Student: The target is the tail completion protein gp17 from Pigmentiphaga litoralis: MTIEKDILTTLTAGLGAFVGDRVFVDGAPAGTQTPYVVFTQVGGATFGFLESKAPDKKNGRFQVNAWADTRLAVAPIGRLIEDVLVESPALRATVLTGVSSANNDGVDLHGTQQDFSIWFAS

The starting design is a 70-residue minibinder: QPSSREERRERLRAIRRQLRRLERFIESVNRDADEEDGDEEVRRAARVLVDAARNFMARLRRLARRLLRQ

The predicted pose of the binder on its target:
Amino acid sequence: MTIEKDILTTLTAGLGAFVGDRVFVDGAPAGTQTPYVVFTQVGGATFGFLESKAPDKKNGRFQVNAWADTRLAVAPIGRLIEDVLVESPALRATVLTGVSSANNDGVDLHGTQQDFSIWFAS
Amino acid sequence: QPSSREERRERLRAIRRQLRRLERFIESVNRDADEEDGDEEVRRAARVLVDAARNFMARLRRLARRLLRQ
Repeated sequence: MTIEKDILTTLTAGLGAFVGDRVFVDGAPAGTQTPYVVFTQVGGATFGFLESKAPDKKNGRFQVNAWADTRLAVAPIGRLIEDVLVESPALRATVLTGVSSANNDGVDLHGTQQDFSIWFAS
Repeated sequence: QPSSREERRERLRAIRRQLRRLERFIESVNRDADEEDGDEEVRRAARVLVDAARNFMARLRRLARRLLRQ
């Protein structure tokens, strides 16, 4: 199981009533109906102790965006994403940034953005 | 290895967490909509979100009841 599959499963389970199966890794197809969620790994490193064998875990920094037609729709979805990821026993995500607005230049979409630290087995 | 009883308890805990998240979600949608008082499009968007959340909560409550009967 990849960490992307675990994140996808978790977000779909928590947000599916609002986004259906529209949760995407790295990017959404052109013309995707709103609302939808996109996440991508933007950083991270394999963690290890220099003087001993470390647990076989990796850390990833994941940027998560939600997109919708209105600010009213996207803002609560962004807050729900945080709760879903942080409260997941499997992911136990740590918030790295607050939820912020995101823009999609040239289109009338409203977005949120938030970065998370997630540890996973390698 | 969790027993079937432990798996059921874990599923019930997950449902309760999701119900609490959806309650907070509904409260935040209604709060945001009240701040835009009088905007019909805003009220319509809020009703769609709240209805979706309430329908999801109803499904989760039914699942929880089934799990408790086992």

Where do they meet?

Tutor: Two binder helices lie against a mostly helical site. The target offers a hydrophobic patch around F18, P76, I77 and L80, along with the charged R79, D83 and E87 and the loop residues T70 and P89. Every structure and outcome here is a model's prediction, not an experimental result.

Student: What happens to binding in the R17->L + Q18->V + L22->V + D32->S candidate?

Tutor: It likely goes down sharply. In the starting binder, R17 rests on target P89, Q18 hydrogen-bonds to the backbone of target G14, L22 meets target F18, and D32 forms a salt bridge with target R79. The replacements remove the amide and the acid, and no reliable bound arrangement emerges. The starting design remains the current lead.

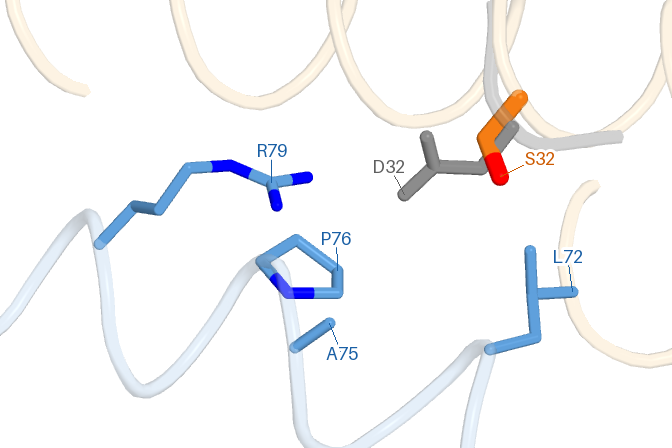
D32->S overlaid on the earlier pose, with the old side chain gray, the new one orange, and target L72, A75, P76 and R79 blue. These views use one predicted model apiece and draw its polar contacts as dashes; some don't hold up in repeat predictions, and the text doesn't count them.

Student: What verdict would you give R21->L + R24->W + D32->A + R59->M?

Tutor: Very unfavourable; predicted binding falls steeply. Binder R21 pairs with target E87, R24 with target D83 and E87, and D32 with target R79, while R59 only grazes target A17. The candidate cannot be placed with confidence, plausibly because uncharged side chains make none of those salt bridges.

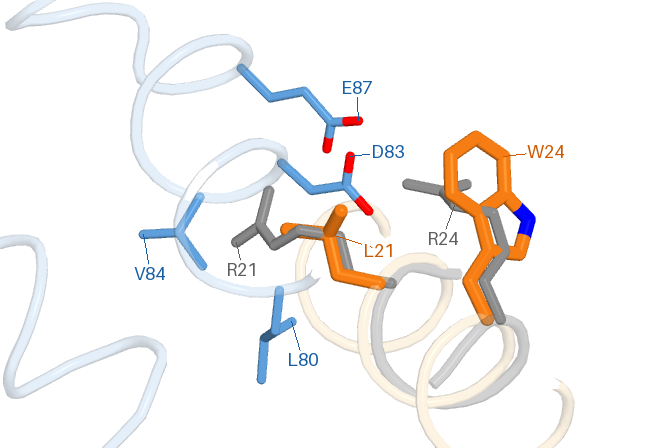
R21->L and R24->W overlaid on the earlier pose, beside target L80, D83, V84 and E87.

Student: After A64->L, does the binder attach better than before?

Tutor: No, it is predicted to attach about as before. Neither alanine nor leucine keeps contact with the target from this part of the second helix, and the replacement is not kept.

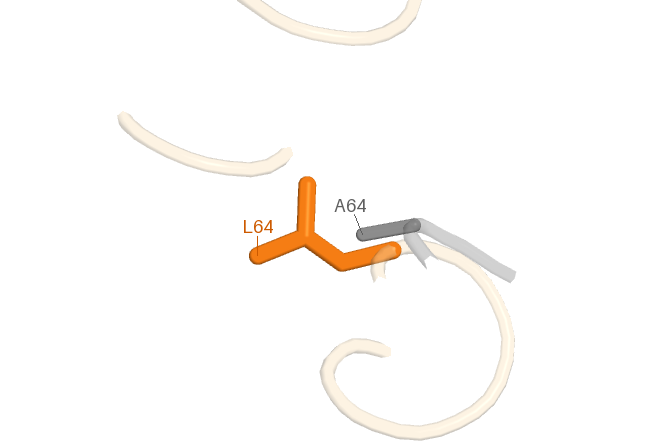
A64->L, with no target residue near enough to draw.

Student: What happens with R21->F + A45->G + L49->A + A52->P?

Tutor: Binding likely drops a long way. Binder R21 gives up its charge, and the second helix changes where A45 skims target L72, L49 meets target A73 and A52 meets target F18. No convincing complex forms. Glycine and proline may destabilise that helix, though their effects are not isolated.

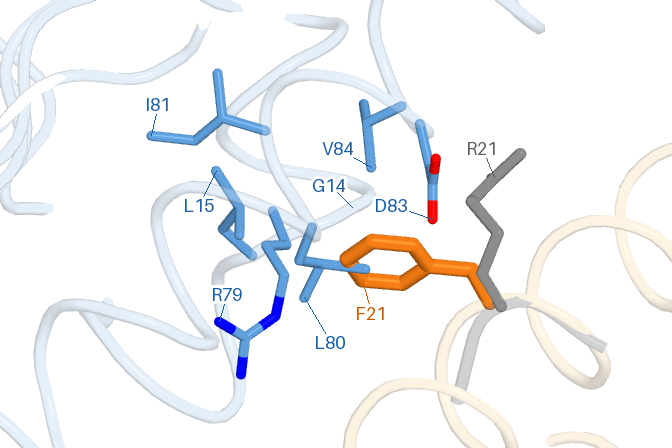
R21->F overlaid on the earlier pose, near target G14, L80, D83 and V84.

Student: What is your verdict on F25->L?

Tutor: Strongly unfavourable; modelled binding collapses. Binder F25, on the first helix, nestles among target F18, P76, I77 and L80. Leucine is also hydrophobic, yet this replacement alone leaves the docking uncertain. The patch seems to need the reach and broad face of the ring.

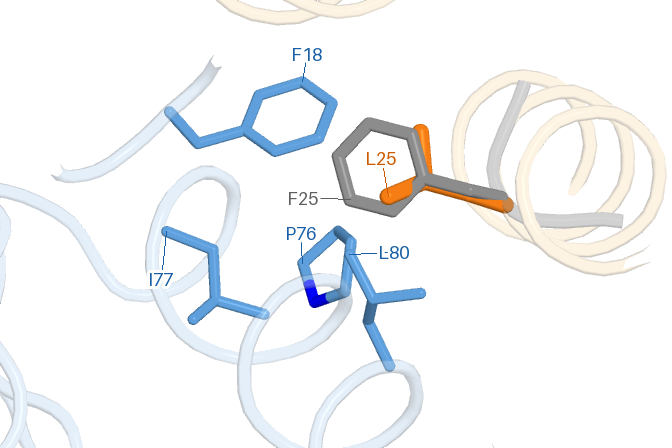
F25->L among target F18, P76, I77 and L80.

Student: Does the binder attach better after A45->I?

Tutor: Yes, it is predicted to attach better. Alanine on the second helix hardly reaches target L72, whereas isoleucine sits against target T70, L72 and A73. The larger hydrophobic side chain probably fills spare room at this edge of the site. This candidate becomes the current lead.

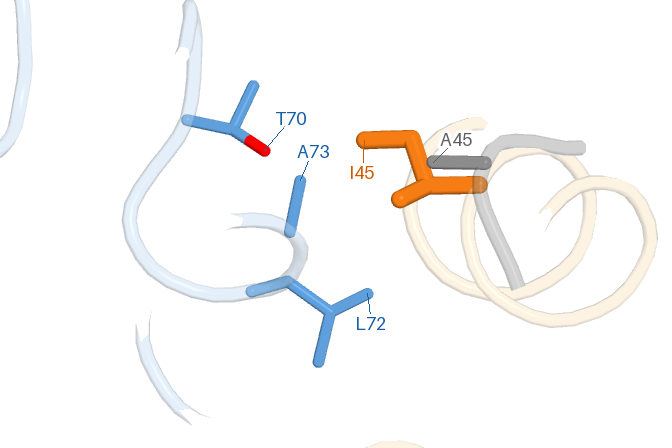
A45->I beside target T70, L72 and A73.

Student: What happens to binding when that lead takes R21->W + S28->H + V29->W + V42->I?

Tutor: It likely goes down a great deal. Besides R21's contacts, the binder has S28 hydrogen-bonded to target R79, V29 against target P76 and V42 against target L72. With the replacements it has no dependable placement. Crowding by the bulky rings is a reasonable guess.

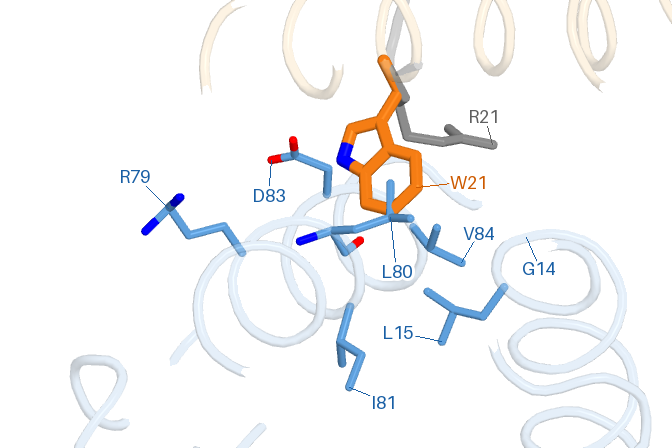
R21->W overlaid on the earlier pose, near target G14, L80, D83 and V84.

Student: How would you judge R21->T + D32->E + A52->V + F56->L?

Tutor: Very unfavourable; expected binding is far lower. Threonine cannot reproduce R21's salt bridge to target E87, and glutamate lengthens the acid facing target R79. Valine adds bulk against target F18, and leucine replaces the ring lying on target A17. Any of these could explain why no clear bound arrangement remains.

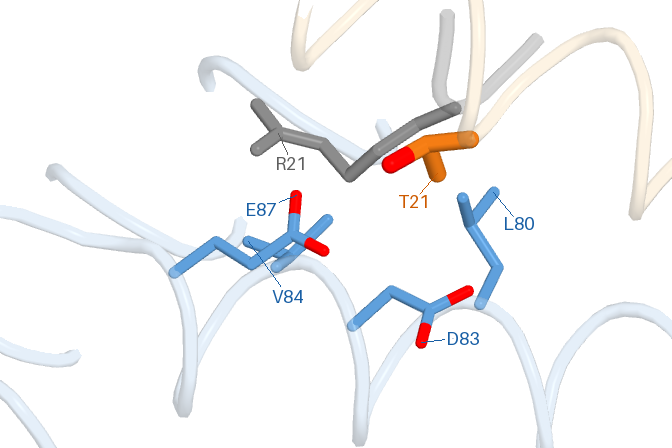
R21->T beside target L80, D83, V84 and E87.

Student: Does R17->H make the binder attach better?

Tutor: No, it is predicted to attach much less well. Binder R17 reaches from the first helix to target P89, while histidine holds no lasting contact. Length may matter here, although that lost contact hardly explains so large a drop.

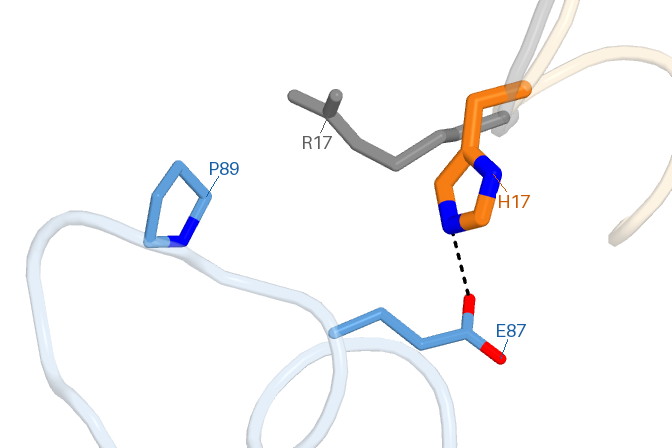
R17->H near target E87 and P89.

Student: What happens to binding with R24->N?

Tutor: It likely goes down. Binder R24 forms salt bridges with target D83 and E87, and the shorter, neutral asparagine engages neither. Farther away, binder I45 also loses touch with target A73. The two acids appear to favour a long, positive partner.

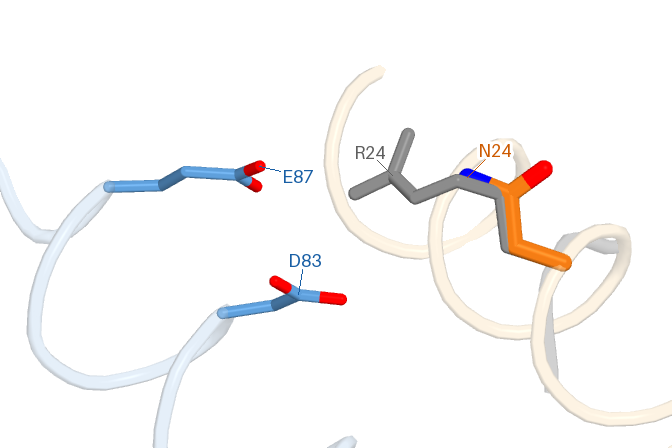
R24->N near target D83 and E87.

Student: What verdict does V42->T get?

Tutor: Neutral; predicted binding is about flat. Valine and threonine have similar branched shapes, and both lean on target L72 from the second helix, so the hydroxyl seems tolerated. The current lead keeps its valine.

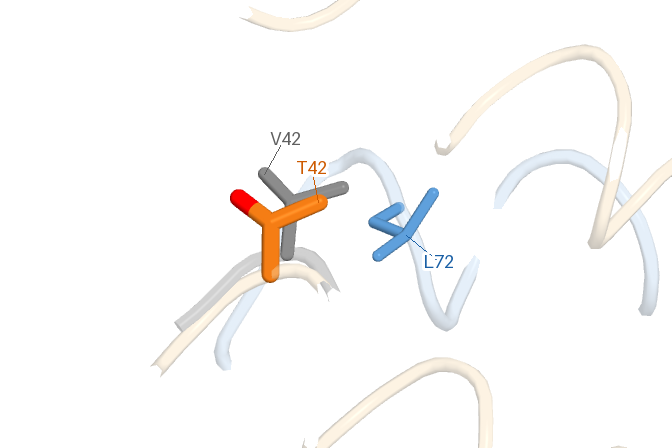
V42->T beside target L72.

Student: Is attachment better after R17->K + Q18->F + L22->I + D32->L?

Tutor: No, it is expected to be far weaker. Lysine keeps the charge near target P89, and isoleucine stays hydrophobic by target F18. However, phenylalanine cannot make Q18's hydrogen bond to target G14, nor leucine D32's salt bridge to target R79. The binder finds no trustworthy placement, perhaps through those polar losses, though the milder changes could contribute too.

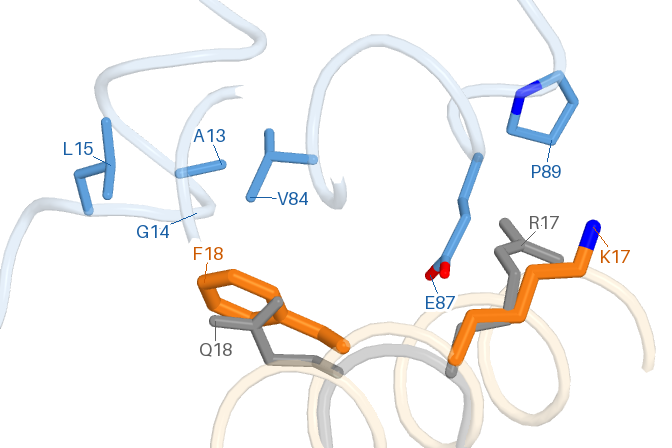
Q18->F and R17->K overlaid on the earlier pose, near target A13, G14, E87 and P89.

Student: What happens in the R17->Y + R21->H + L49->F + F56->Y candidate?

Tutor: Binding likely falls sharply. Rings replace the flexible arginines that reach target P89 and E87. Binder L49, which lightly brushes target F18, L72, A73 and P76 in the current lead, grows larger, and F56 gains a hydroxyl by target A17. The complex is too uncertain to show which matters most.

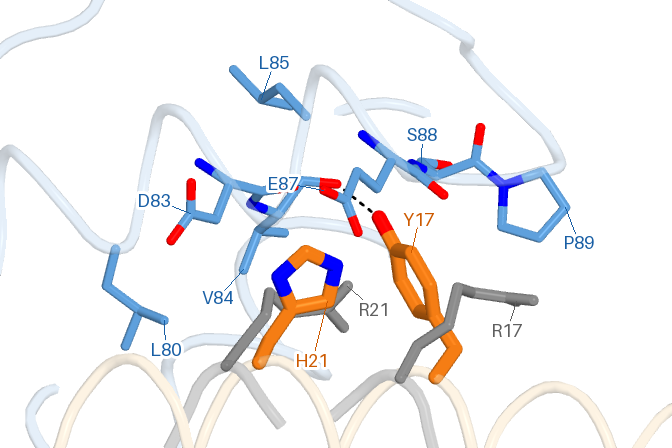
R21->H and R17->Y near target L80, D83, V84, E87 and P89.

Student: And your verdict on E10->D?

Tutor: Neutral; computed binding hardly moves. Binder E10, on the first helix, only grazes target P89, and the shorter aspartate has no regular contact. There is apparently little to lose, and the current lead stands.

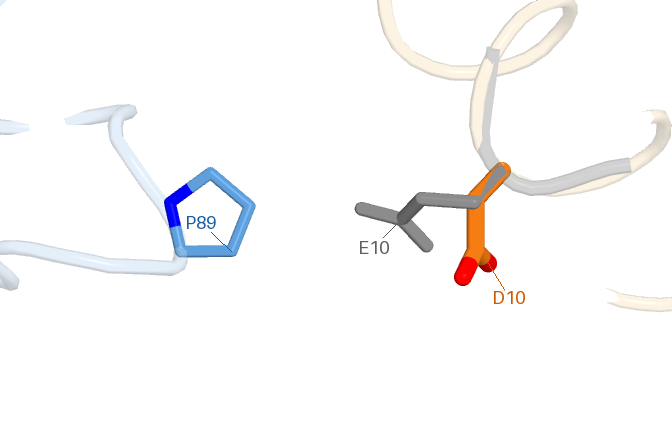
E10->D near target P89.

Student: Does the binder attach better with F25->Y + A33->G + A52->V + A53->L?

Tutor: No, it is predicted to attach far less well. Tyrosine brings a hydroxyl to F25's hydrophobic seat, and larger side chains replace binder A52 and A53, both against target F18. Glycine may loosen the first helix where A33 skims target L72. No reliable docking results, possibly from crowding around target F18.

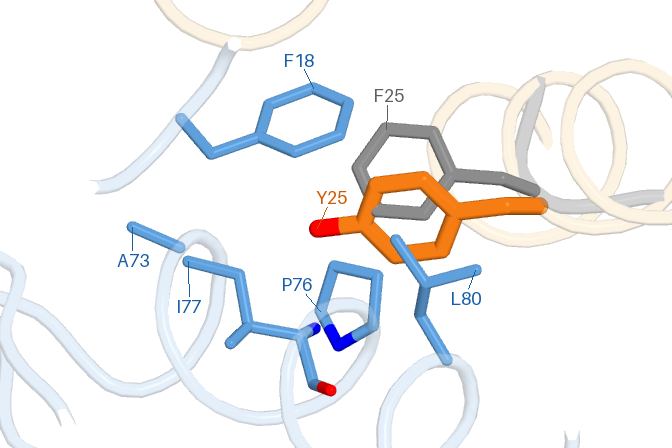
F25->Y overlaid on the earlier pose, among target F18, A73, P76, I77 and L80.

Student: What happens to binding with R21->Q + D37->G + E41->D + V42->T?

Tutor: It likely goes up. Binder R21 lies across target L80, D83, V84 and E87. Glutamine gives up the L80 contact and the salt bridge, but still touches target D83 and V84, and hydrogen-bonds to target E87 and the backbone of D83. Nearby, binder R17 gains contact with target E87, and Q18 shifts its hydrogen bond from the backbone of target G14 to that of A13.

Binder positions 37, in the loop, and 41, on the second helix, make no steady contact before or after. T42 stays on target L72, a replacement that is neutral alone. Glutamine is therefore a tempting explanation, but no candidate isolates it. All four replacements join the current lead.

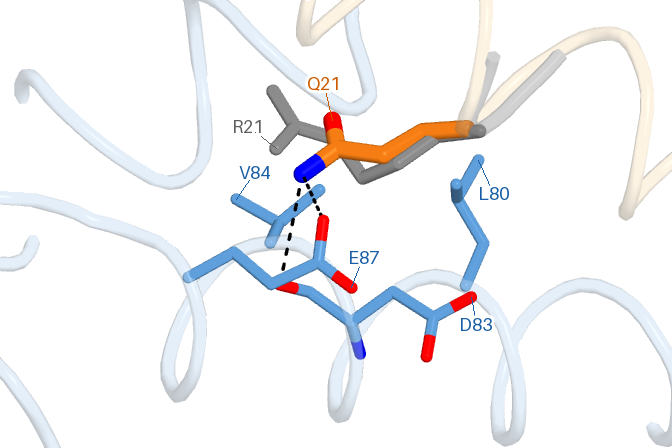
R21->Q beside target L80, D83, V84 and E87.

Student: Which design comes out best overall?

Tutor: The one carrying R21->Q + D37->G + E41->D + V42->T + A45->I, which is predicted to bind better than the start and has a confidently modelled interface: QPSSREERRERLRAIRRQLRQLERFIESVNRDADEEGGDEDTRRIARVLVDAARNFMARLRRLARRLLRQ

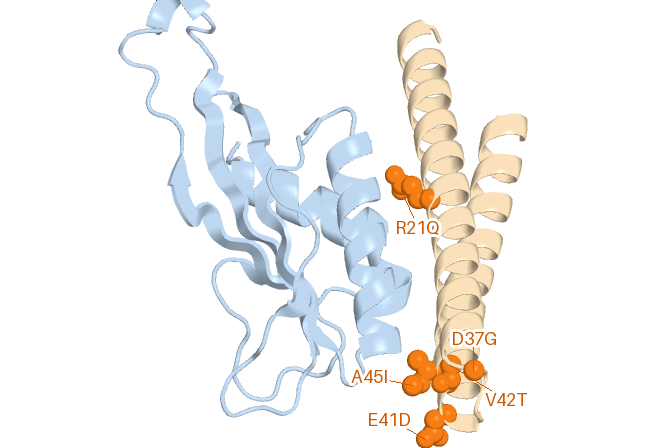
The whole final complex, with the target pale blue, the binder pale orange and side chains that differ from the start as orange spheres.

Student: So what does this target want from a binder?

Tutor: The predictions favour a hydrophobic centre with phenylalanine at binder position 25, set among target F18, P76, I77 and L80. Binder L22, V29, L49, A52, A53 and F56 extend that surface, though none is tested alone. Position 45 does better with isoleucine than alanine, reaching target T70, L72 and A73, while position 42 accepts valine or threonine.

Around that centre, they favour arginine at binder position 17 for target P89, and at 24 for target D83 and E87. The best design also has hydrogen-bonding glutamines at 18 and 21, and D32 opposite target R79, although the evidence for these comes only from combined replacements.

They argue against trading binder F25 for leucine or shortening R17 or R24. They also disfavour combinations that strip several polar contacts, add bulk at close contacts, or put glycine or proline into the contacting helices.